The starting design is a 94-residue minibinder that rests its first helix and C-terminal tail against a bacterial mRNA interferase toxin of the type II RelE/StbE family. Wherever this document judges binding, it relies on computed structures and outcomes, not laboratory measurements.

Target: MIIHVHRRFKKRYVKLSPFLREKIDRVIMLFEQTPFAPSLCNHALVGALKDKRAISVTSDIRIIYEMEGEHAVVLFLDVGRHGQVYK

Starting design: SEAEEQAREDRINLATFERHMSAFRQTAVALRQGGNRRRDLRRLRRILRAIERVIRDSRLSPKLRRFMERQKRKAEAFLAAGGKGGIFDLLPDN

Predicted starting complex, target first:
């Protein structure tokens, strides 16, 4: 799995608390090994975010991503509260 | 054809390289979590040498070689900083 990071994701990530950044790092470690692990709640999105997917960091914090070739290439697009990233 | 064989070799070599990069990232996070710092730094150096071997010993397209060299330089910078960077310093930018 090759992971890329969109500029928006990085910009939002660096503004998050150290606690949330640590949690995101652990989520990415888990995602890299097991992208469909139950705790990630990985699911396809619909509507304007068709062809994107979401995984959970906390009950409220989501990562939005897209993939190629069954997770051969992954681009992390955005991170934040579900109301912010689903717009 | 030569192009098809190169694409096949690139796919195989990229898969091997990414396994090493994944191990590097996992060890980098473990280091930051405060485990055994000396052991984790030794593991990172060992993985970096494995990355160097893939780049040196593999037949790579020019584009894939440039990608792997960029990722290697990020791993080198991470170690030169004493393992104090974050995981996103090790990920490709676009």
């Amino acid at each position: 799995m090759i992971i890329h990071v969109h500029r928006r994701f990085k910009k939002r990530y660096v503004k998050l608390s150290p606690f949330l950044r640590e949690k995101i790092d652990r989520v990415i470690m888990l995602f890299e090994q097991t992208p469909f692990a139950p705790s990630l709640c990985n699911h396809a999105l619909v509507g304007a975010l068709k062809d994107k997917r979401a995984i959970s960091v906390t009950s409220d914090i989501r990562i939005i991503y897209e993939m190629e070739g069954e997770h051969a290439v992954v681009l992390f697009l955005d991170v934040g509260r579900h109301g912010q990233v689903y717009k | 054809s030569e192009a098809e064989e190169q694409a096949r070799e690139d796919r195989i070599n990229l898969a091997t390289f990414e396994r090493h990069m994944s191990a590097f990232r996992q060890t980098a996070v473990a280091l930051r979590q405060g485990g055994n710092r000396r052991r984790d730094l030794r593991r990172l150096r060992r993985i970096l040498r494995a990355i160097e071997r893939v780049i040196r010993d593999s037949r790579l397209s020019p584009k894939l070689r440039r990608f792997m060299e960029r990722q290697k330089r990020k791993a080198e910078a991470f170690l030169a900083a004493g393992g104090k960077g974050g995981i996103f310093d090790l990920l490709p930018d676009n």

The binder's first helix runs from the target's Met1 and Ile2 across its helical residues Asp25, Met29, Glu32 and Gln33. In the tail, binder Phe88 fills a hydrophobic patch, while Pro92 makes a backbone hydrogen bond with Val5 on the target's first strand. Every mutation is in the binder and is tested on the incumbent, the best design so far.

## Design 1: positions 67 and 92

Problem: What do p.Phe67Tyr and p.Pro92Tyr do together?

Solution: The design ranks worse. Helix 3's Phe67 only grazes the target, whereas Pro92 lies against target Ile3 and His4. The variant cannot be placed reliably, so contacts do not reveal which tyrosine is responsible.

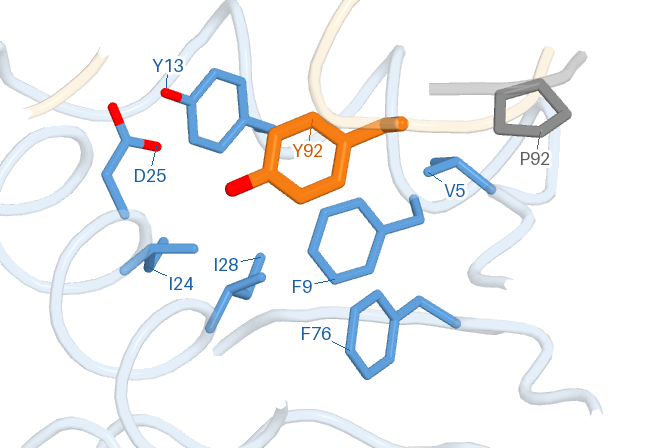
Overlaid on the earlier pose, p.Pro92Tyr appears with target Val5, Phe9 and Tyr13 (old side chain gray, new orange, target blue). Here and below, any dashes link polar atoms that lie close in one sampled model; a bond that most other predictions lack is treated as absent in the text.

## Design 2: position 14

Problem: How does p.Leu14Arg fare in helix 1?

Solution: It is expected to hurt. Leu14 touches target Ile2, and with arginine the pose becomes uncertain. A charged group probably suits this hydrophobic neighbor poorly.

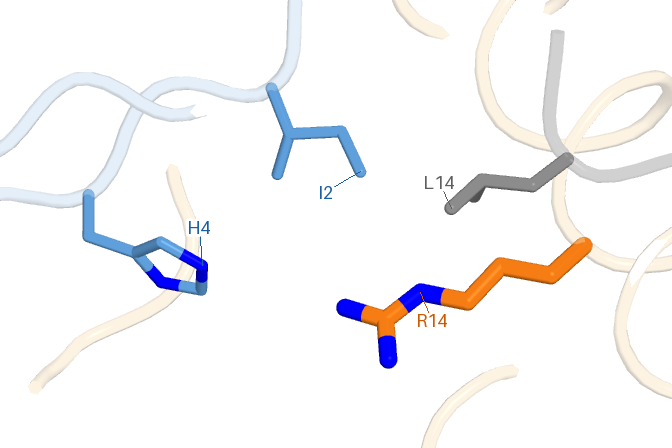
Here p.Leu14Arg appears with target Ile2 and His4.

## Design 3: position 29

Problem: What follows from p.Val29Phe in helix 1?

Solution: It ranks far better and becomes the incumbent. Valine reaches only target Met29; phenylalanine also covers Asp25 and Arg26, plausibly burying more of the target's helix. Binder Gln33 also gains hydrogen bonds to target Glu22 and Arg26.

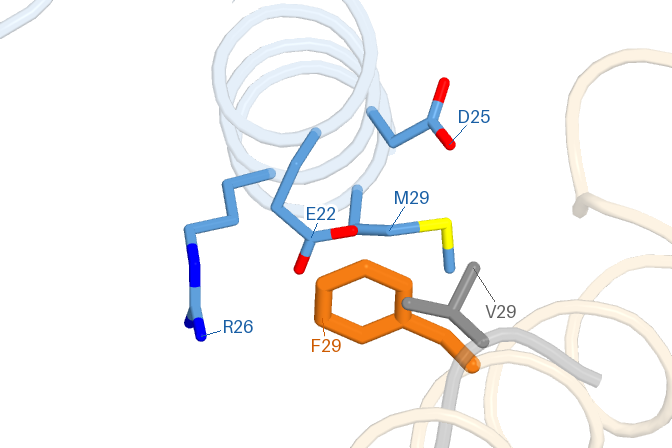
The view shows p.Val29Phe with target Asp25, Arg26 and Met29.

## Design 4: position 18

Problem: What is the effect of p.Glu18Arg in helix 1?

Solution: The design ranks far worse. Glu18 rests on target Met1 and Ile2, while the arginine variant finds no dependable placement. A longer, positive side chain may be unwelcome beside the target's amino terminus.

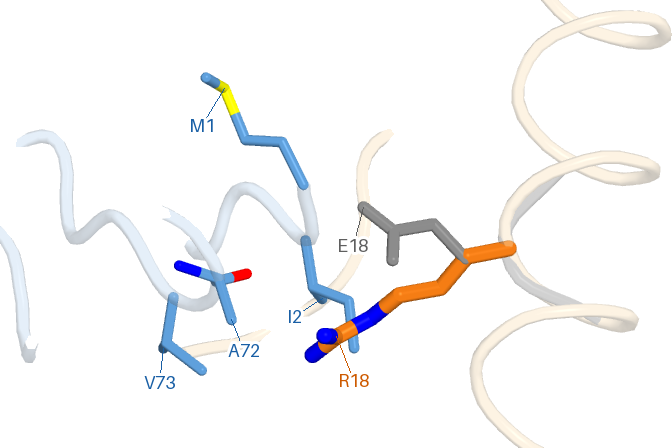
Superposed on the earlier pose, p.Glu18Arg is drawn with target Met1 and Ile2.

## Design 5: position 22

Problem: How does helix 1 take p.Ser22Asn?

Solution: The mutation is expected to hurt greatly. Serine hydrogen-bonds to target Gln33, whereas asparagine merely leans on target Glu32. The small hydroxyl seems to fit where a larger amide cannot bond as well.

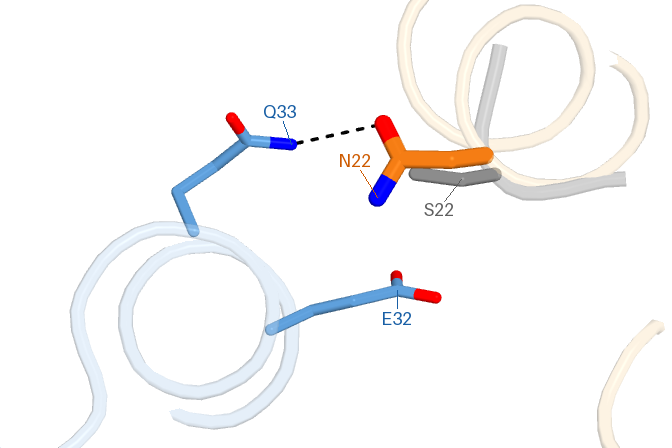
Target Glu32 and Gln33 accompany p.Ser22Asn.

## Design 6: positions 93 and 94

Problem: What happens with p.Asp93Ile and p.Asn94Gln at the tail's tip?

Solution: The pair ranks far better and is carried forward. Position 93 trades a salt bridge with target Lys10 for packing against Val5, Arg7 and Lys10. Asn94 hardly reaches the target, but Gln94 touches its Leu75 and forms backbone hydrogen bonds with its Val5 and Arg7. Extended pairing along the strand is a likely benefit, though neither mutation is tested alone.

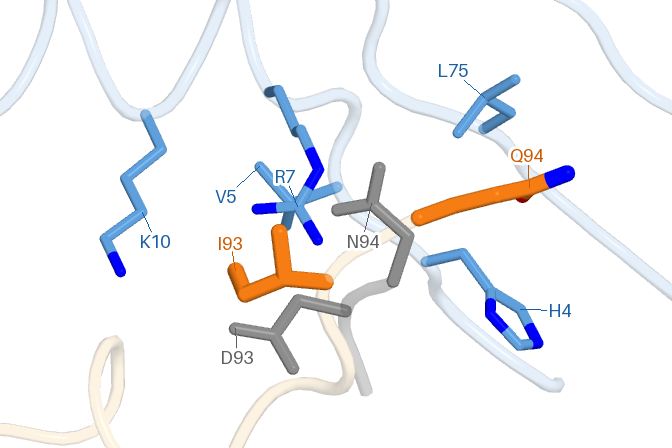
Both p.Asp93Ile and p.Asn94Gln appear with target Val5, Arg7, Lys10 and Leu75.

## Design 7: positions 26 and 91

Problem: Where do p.Gln26Leu and p.Leu91Ile leave the design?

Solution: It ranks worse. Position 26 loses target Met29, and position 91 exchanges target Val5 for His4. Binder Gln94 also loses its backbone bond to target Arg7, suggesting that the tail shifts, perhaps because isoleucine branches closer to the backbone.

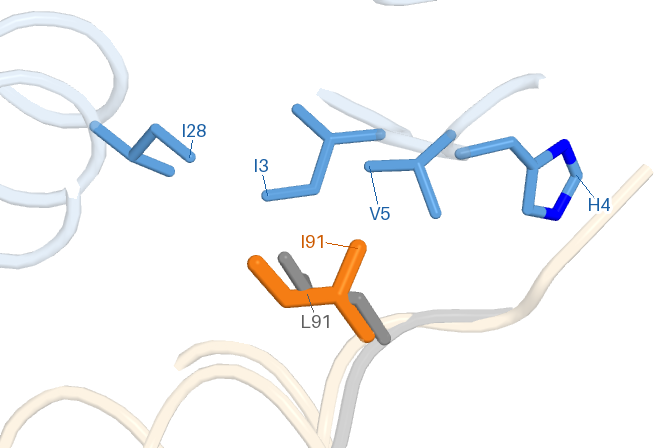
This close-up shows p.Leu91Ile with target Ile3, His4, Val5 and Ile28.

## Design 8: positions 18 and 87

Problem: What comes of combining p.Glu18Arg with p.Ile87Asn?

Solution: The combination ranks far worse, with no trustworthy pose. In the incumbent, tail residue Ile87 lies against target Asp25 and Met29. Arg18 alone already carries a large penalty, so the asparagine's contribution is unknown.

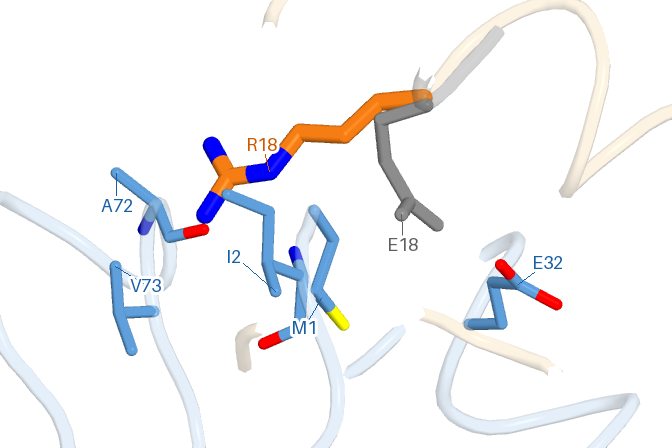
Laid onto the earlier pose, p.Glu18Arg appears with target Met1, Ile2 and Glu32.

## Design 9: positions 86 and 88

Problem: How do p.Gly86Trp and p.Phe88Val affect the tail?

Solution: Together they are expected to help, giving a new incumbent. Glycine has no stable contact, but tryptophan spreads over target Tyr13, Pro18, Arg21 and Glu22. Val88 keeps target Phe9 and Tyr13 while giving up Val5 and Lys10, and binder Asp89 gains a salt bridge to that lysine. The added aromatic surface may outweigh the lost packing, although the mutations are not separated.

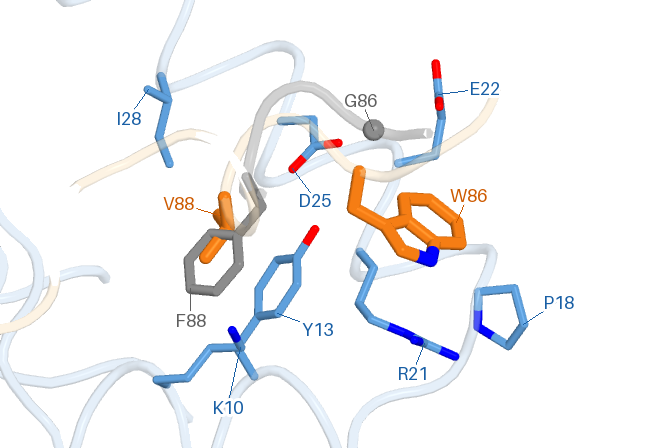
Target Tyr13, Pro18, Arg21 and Glu22 are drawn with p.Gly86Trp and p.Phe88Val.

## Design 10: positions 25 and 93

Problem: What results from p.Arg25Gln with p.Ile93Val?

Solution: The design ranks worse. Val93 retains isoleucine's contacts with target Val5 and Arg7. In helix 1, however, neutral Gln25 lacks arginine's salt bridge to target Glu32 and its packing on Met29, making it the likelier cause.

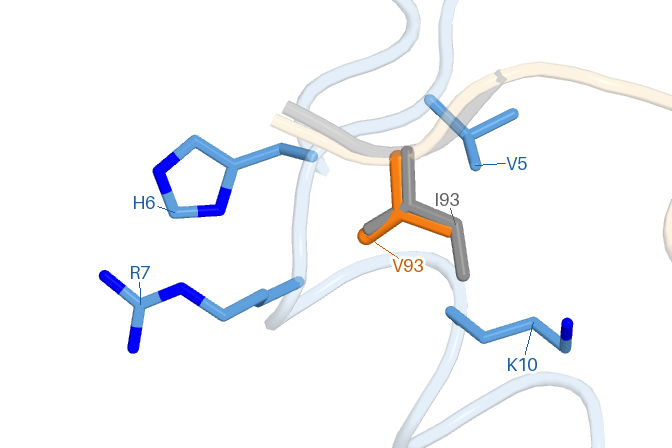
The view shows p.Ile93Val with target Val5 and Arg7.

## Design 11: positions 26 and 29

Problem: How do p.Gln26Val and p.Phe29Trp compare with the incumbent?

Solution: They rank about level, so the incumbent stays. Tryptophan adds target Glu22 to phenylalanine's contacts, while Val26 almost lets go of target Met29. The effects may cancel, or both may be small.

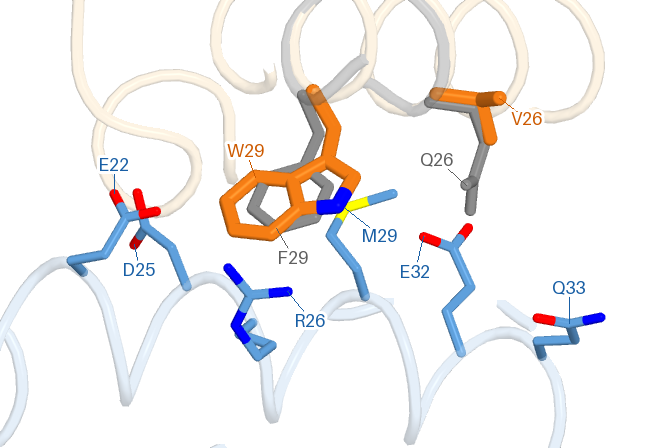
Both p.Gln26Val and p.Phe29Trp appear with target Glu22, Arg26 and Met29.

## Design 12: positions 29 and 67

Problem: What about p.Phe29Tyr with p.Phe67Met?

Solution: The ranking hardly moves, and neither is kept. Tyrosine preserves the ring's packing and adds a hydrogen bond to target Glu22, while Met67 loses phenylalanine's contact with target His4. Position 29 appears to tolerate different aromatic rings.

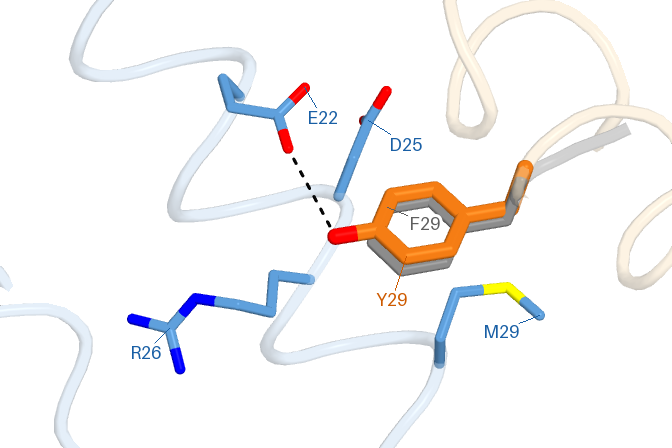
Target Glu22, Asp25, Arg26 and Met29 accompany p.Phe29Tyr.

## Design 13: positions 92 and 93

Problem: How does the tail respond to p.Pro92Asn and p.Ile93Leu?

Solution: Little change is expected, and the incumbent remains. Asn92 loses target Ile3 but hydrogen-bonds to His4 and keeps the backbone bond to Val5. Leu93 swaps target Val5 for Lys10, and binder Gln94 loses its bond to target Arg7. Gains and losses apparently balance.

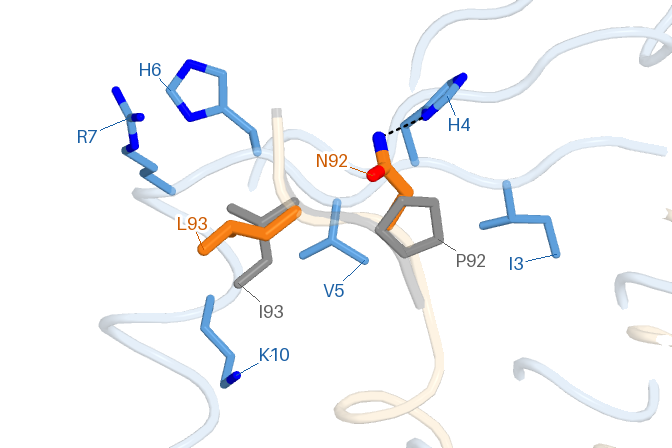
Here p.Pro92Asn and p.Ile93Leu appear with target His4, Val5, Arg7 and Lys10.

## Design 14: positions 18 and 87

Problem: What does p.Glu18Arg do alongside p.Ile87Ala?

Solution: This design ranks far worse. Arg18 gains a hydrogen bond to the backbone of target Met1, but the shorter Ala87 loses target Met29, and binder Arg32 loses its salt bridge to target Glu22. Arg18 is again suspect, though its own contacts do not explain the drop.

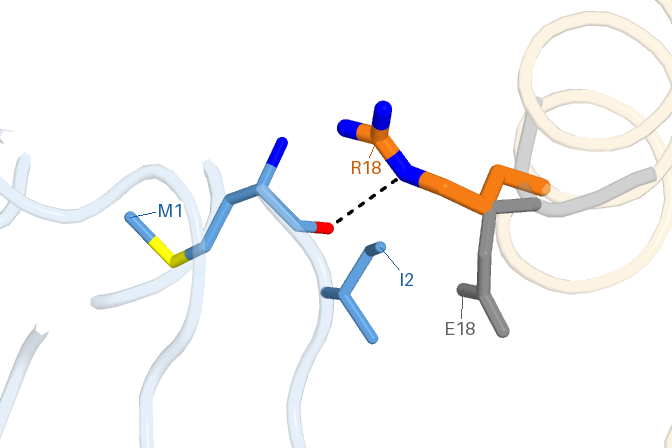
Target Met1 and Ile2 are shown with p.Glu18Arg.

## Design 15: positions 88 and 94

Problem: What follows from p.Val88Trp and p.Gln94His in the tail?

Solution: They are expected to hurt substantially. Trp88 gives up target Phe9 but reaches Val5, Asp25, Ile28 and Phe76; His94 keeps the backbone bonds and adds target His4. Meanwhile, binder Arg25 and Gln26 lose target Met29, and binder Leu91 loses target Ile28. The bulky ring may displace its neighbors, but histidine could share the blame.

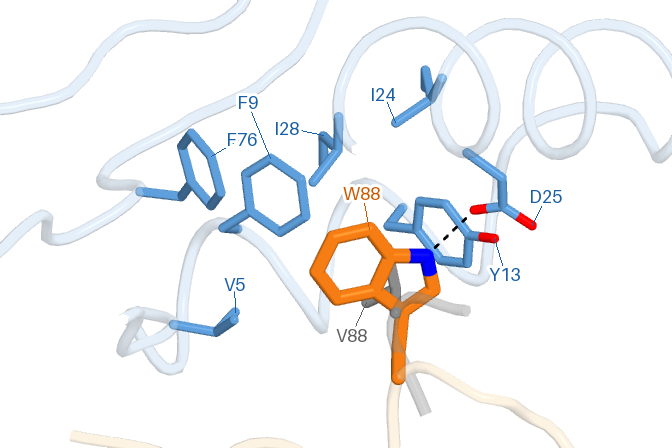
This close-up shows p.Val88Trp with target Tyr13, Asp25, Ile28 and Phe76.

## Design 16: position 18

Problem: How does p.Glu18Asp fare?

Solution: It ranks about the same and is not adopted. Both acids touch target Ile2, suggesting that a shorter side chain is acceptable when the negative charge remains.

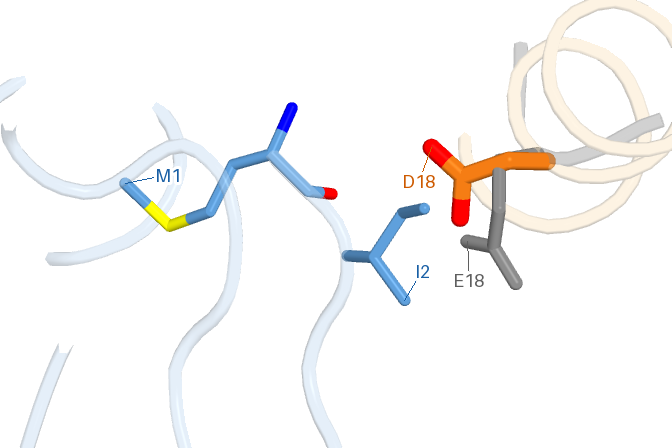
Target Met1 and Ile2 are drawn with p.Glu18Asp.

## What the target wants

The best overall is design 9, which carries p.Val29Phe, p.Gly86Trp, p.Phe88Val, p.Asp93Ile and p.Asn94Gln. It ranks far better than the start, and its interface is predicted with confidence.

Final design: SEAEEQAREDRINLATFERHMSAFRQTAFALRQGGNRRRDLRRLRRILRAIERVIRDSRLSPKLRRFMERQKRKAEAFLAAGGKGWIVDLLPIQ

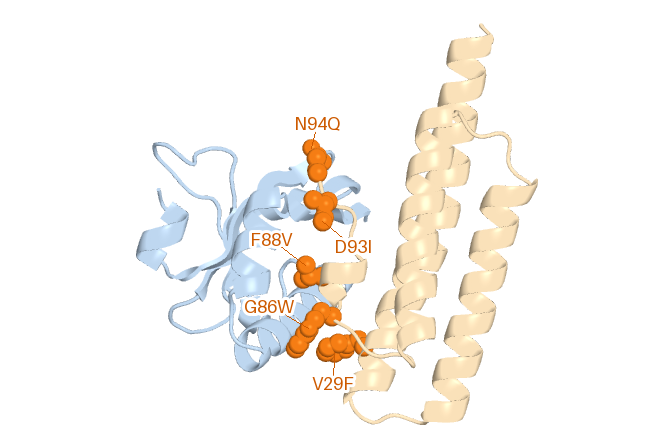
The final complex shows the target in pale blue, the binder in pale orange and the mutated side chains as orange spheres.

In the binder's first helix, the predictions favor an aromatic ring at 29 over target Asp25, Arg26 and Met29, with Arg25 and Ser22 facing target Glu32. Near target Ile2, they favor leucine at 14 and an acid at 18.

In the tail, they favor Trp86 paired with a compact Val88 around target Tyr13, hydrophobic residues at 87, 91 and 93, and backbone bonds from Pro92 and Gln94 to target Val5 and Arg7. This evidence comes from paired mutations, so individual preferences are less certain.

The predictions argue against arginine at binder positions 14 or 18, asparagine at 22, and combinations that remove the salt bridge at 25 or crowd position 88. Added contacts appear most useful when they leave the existing ones in place.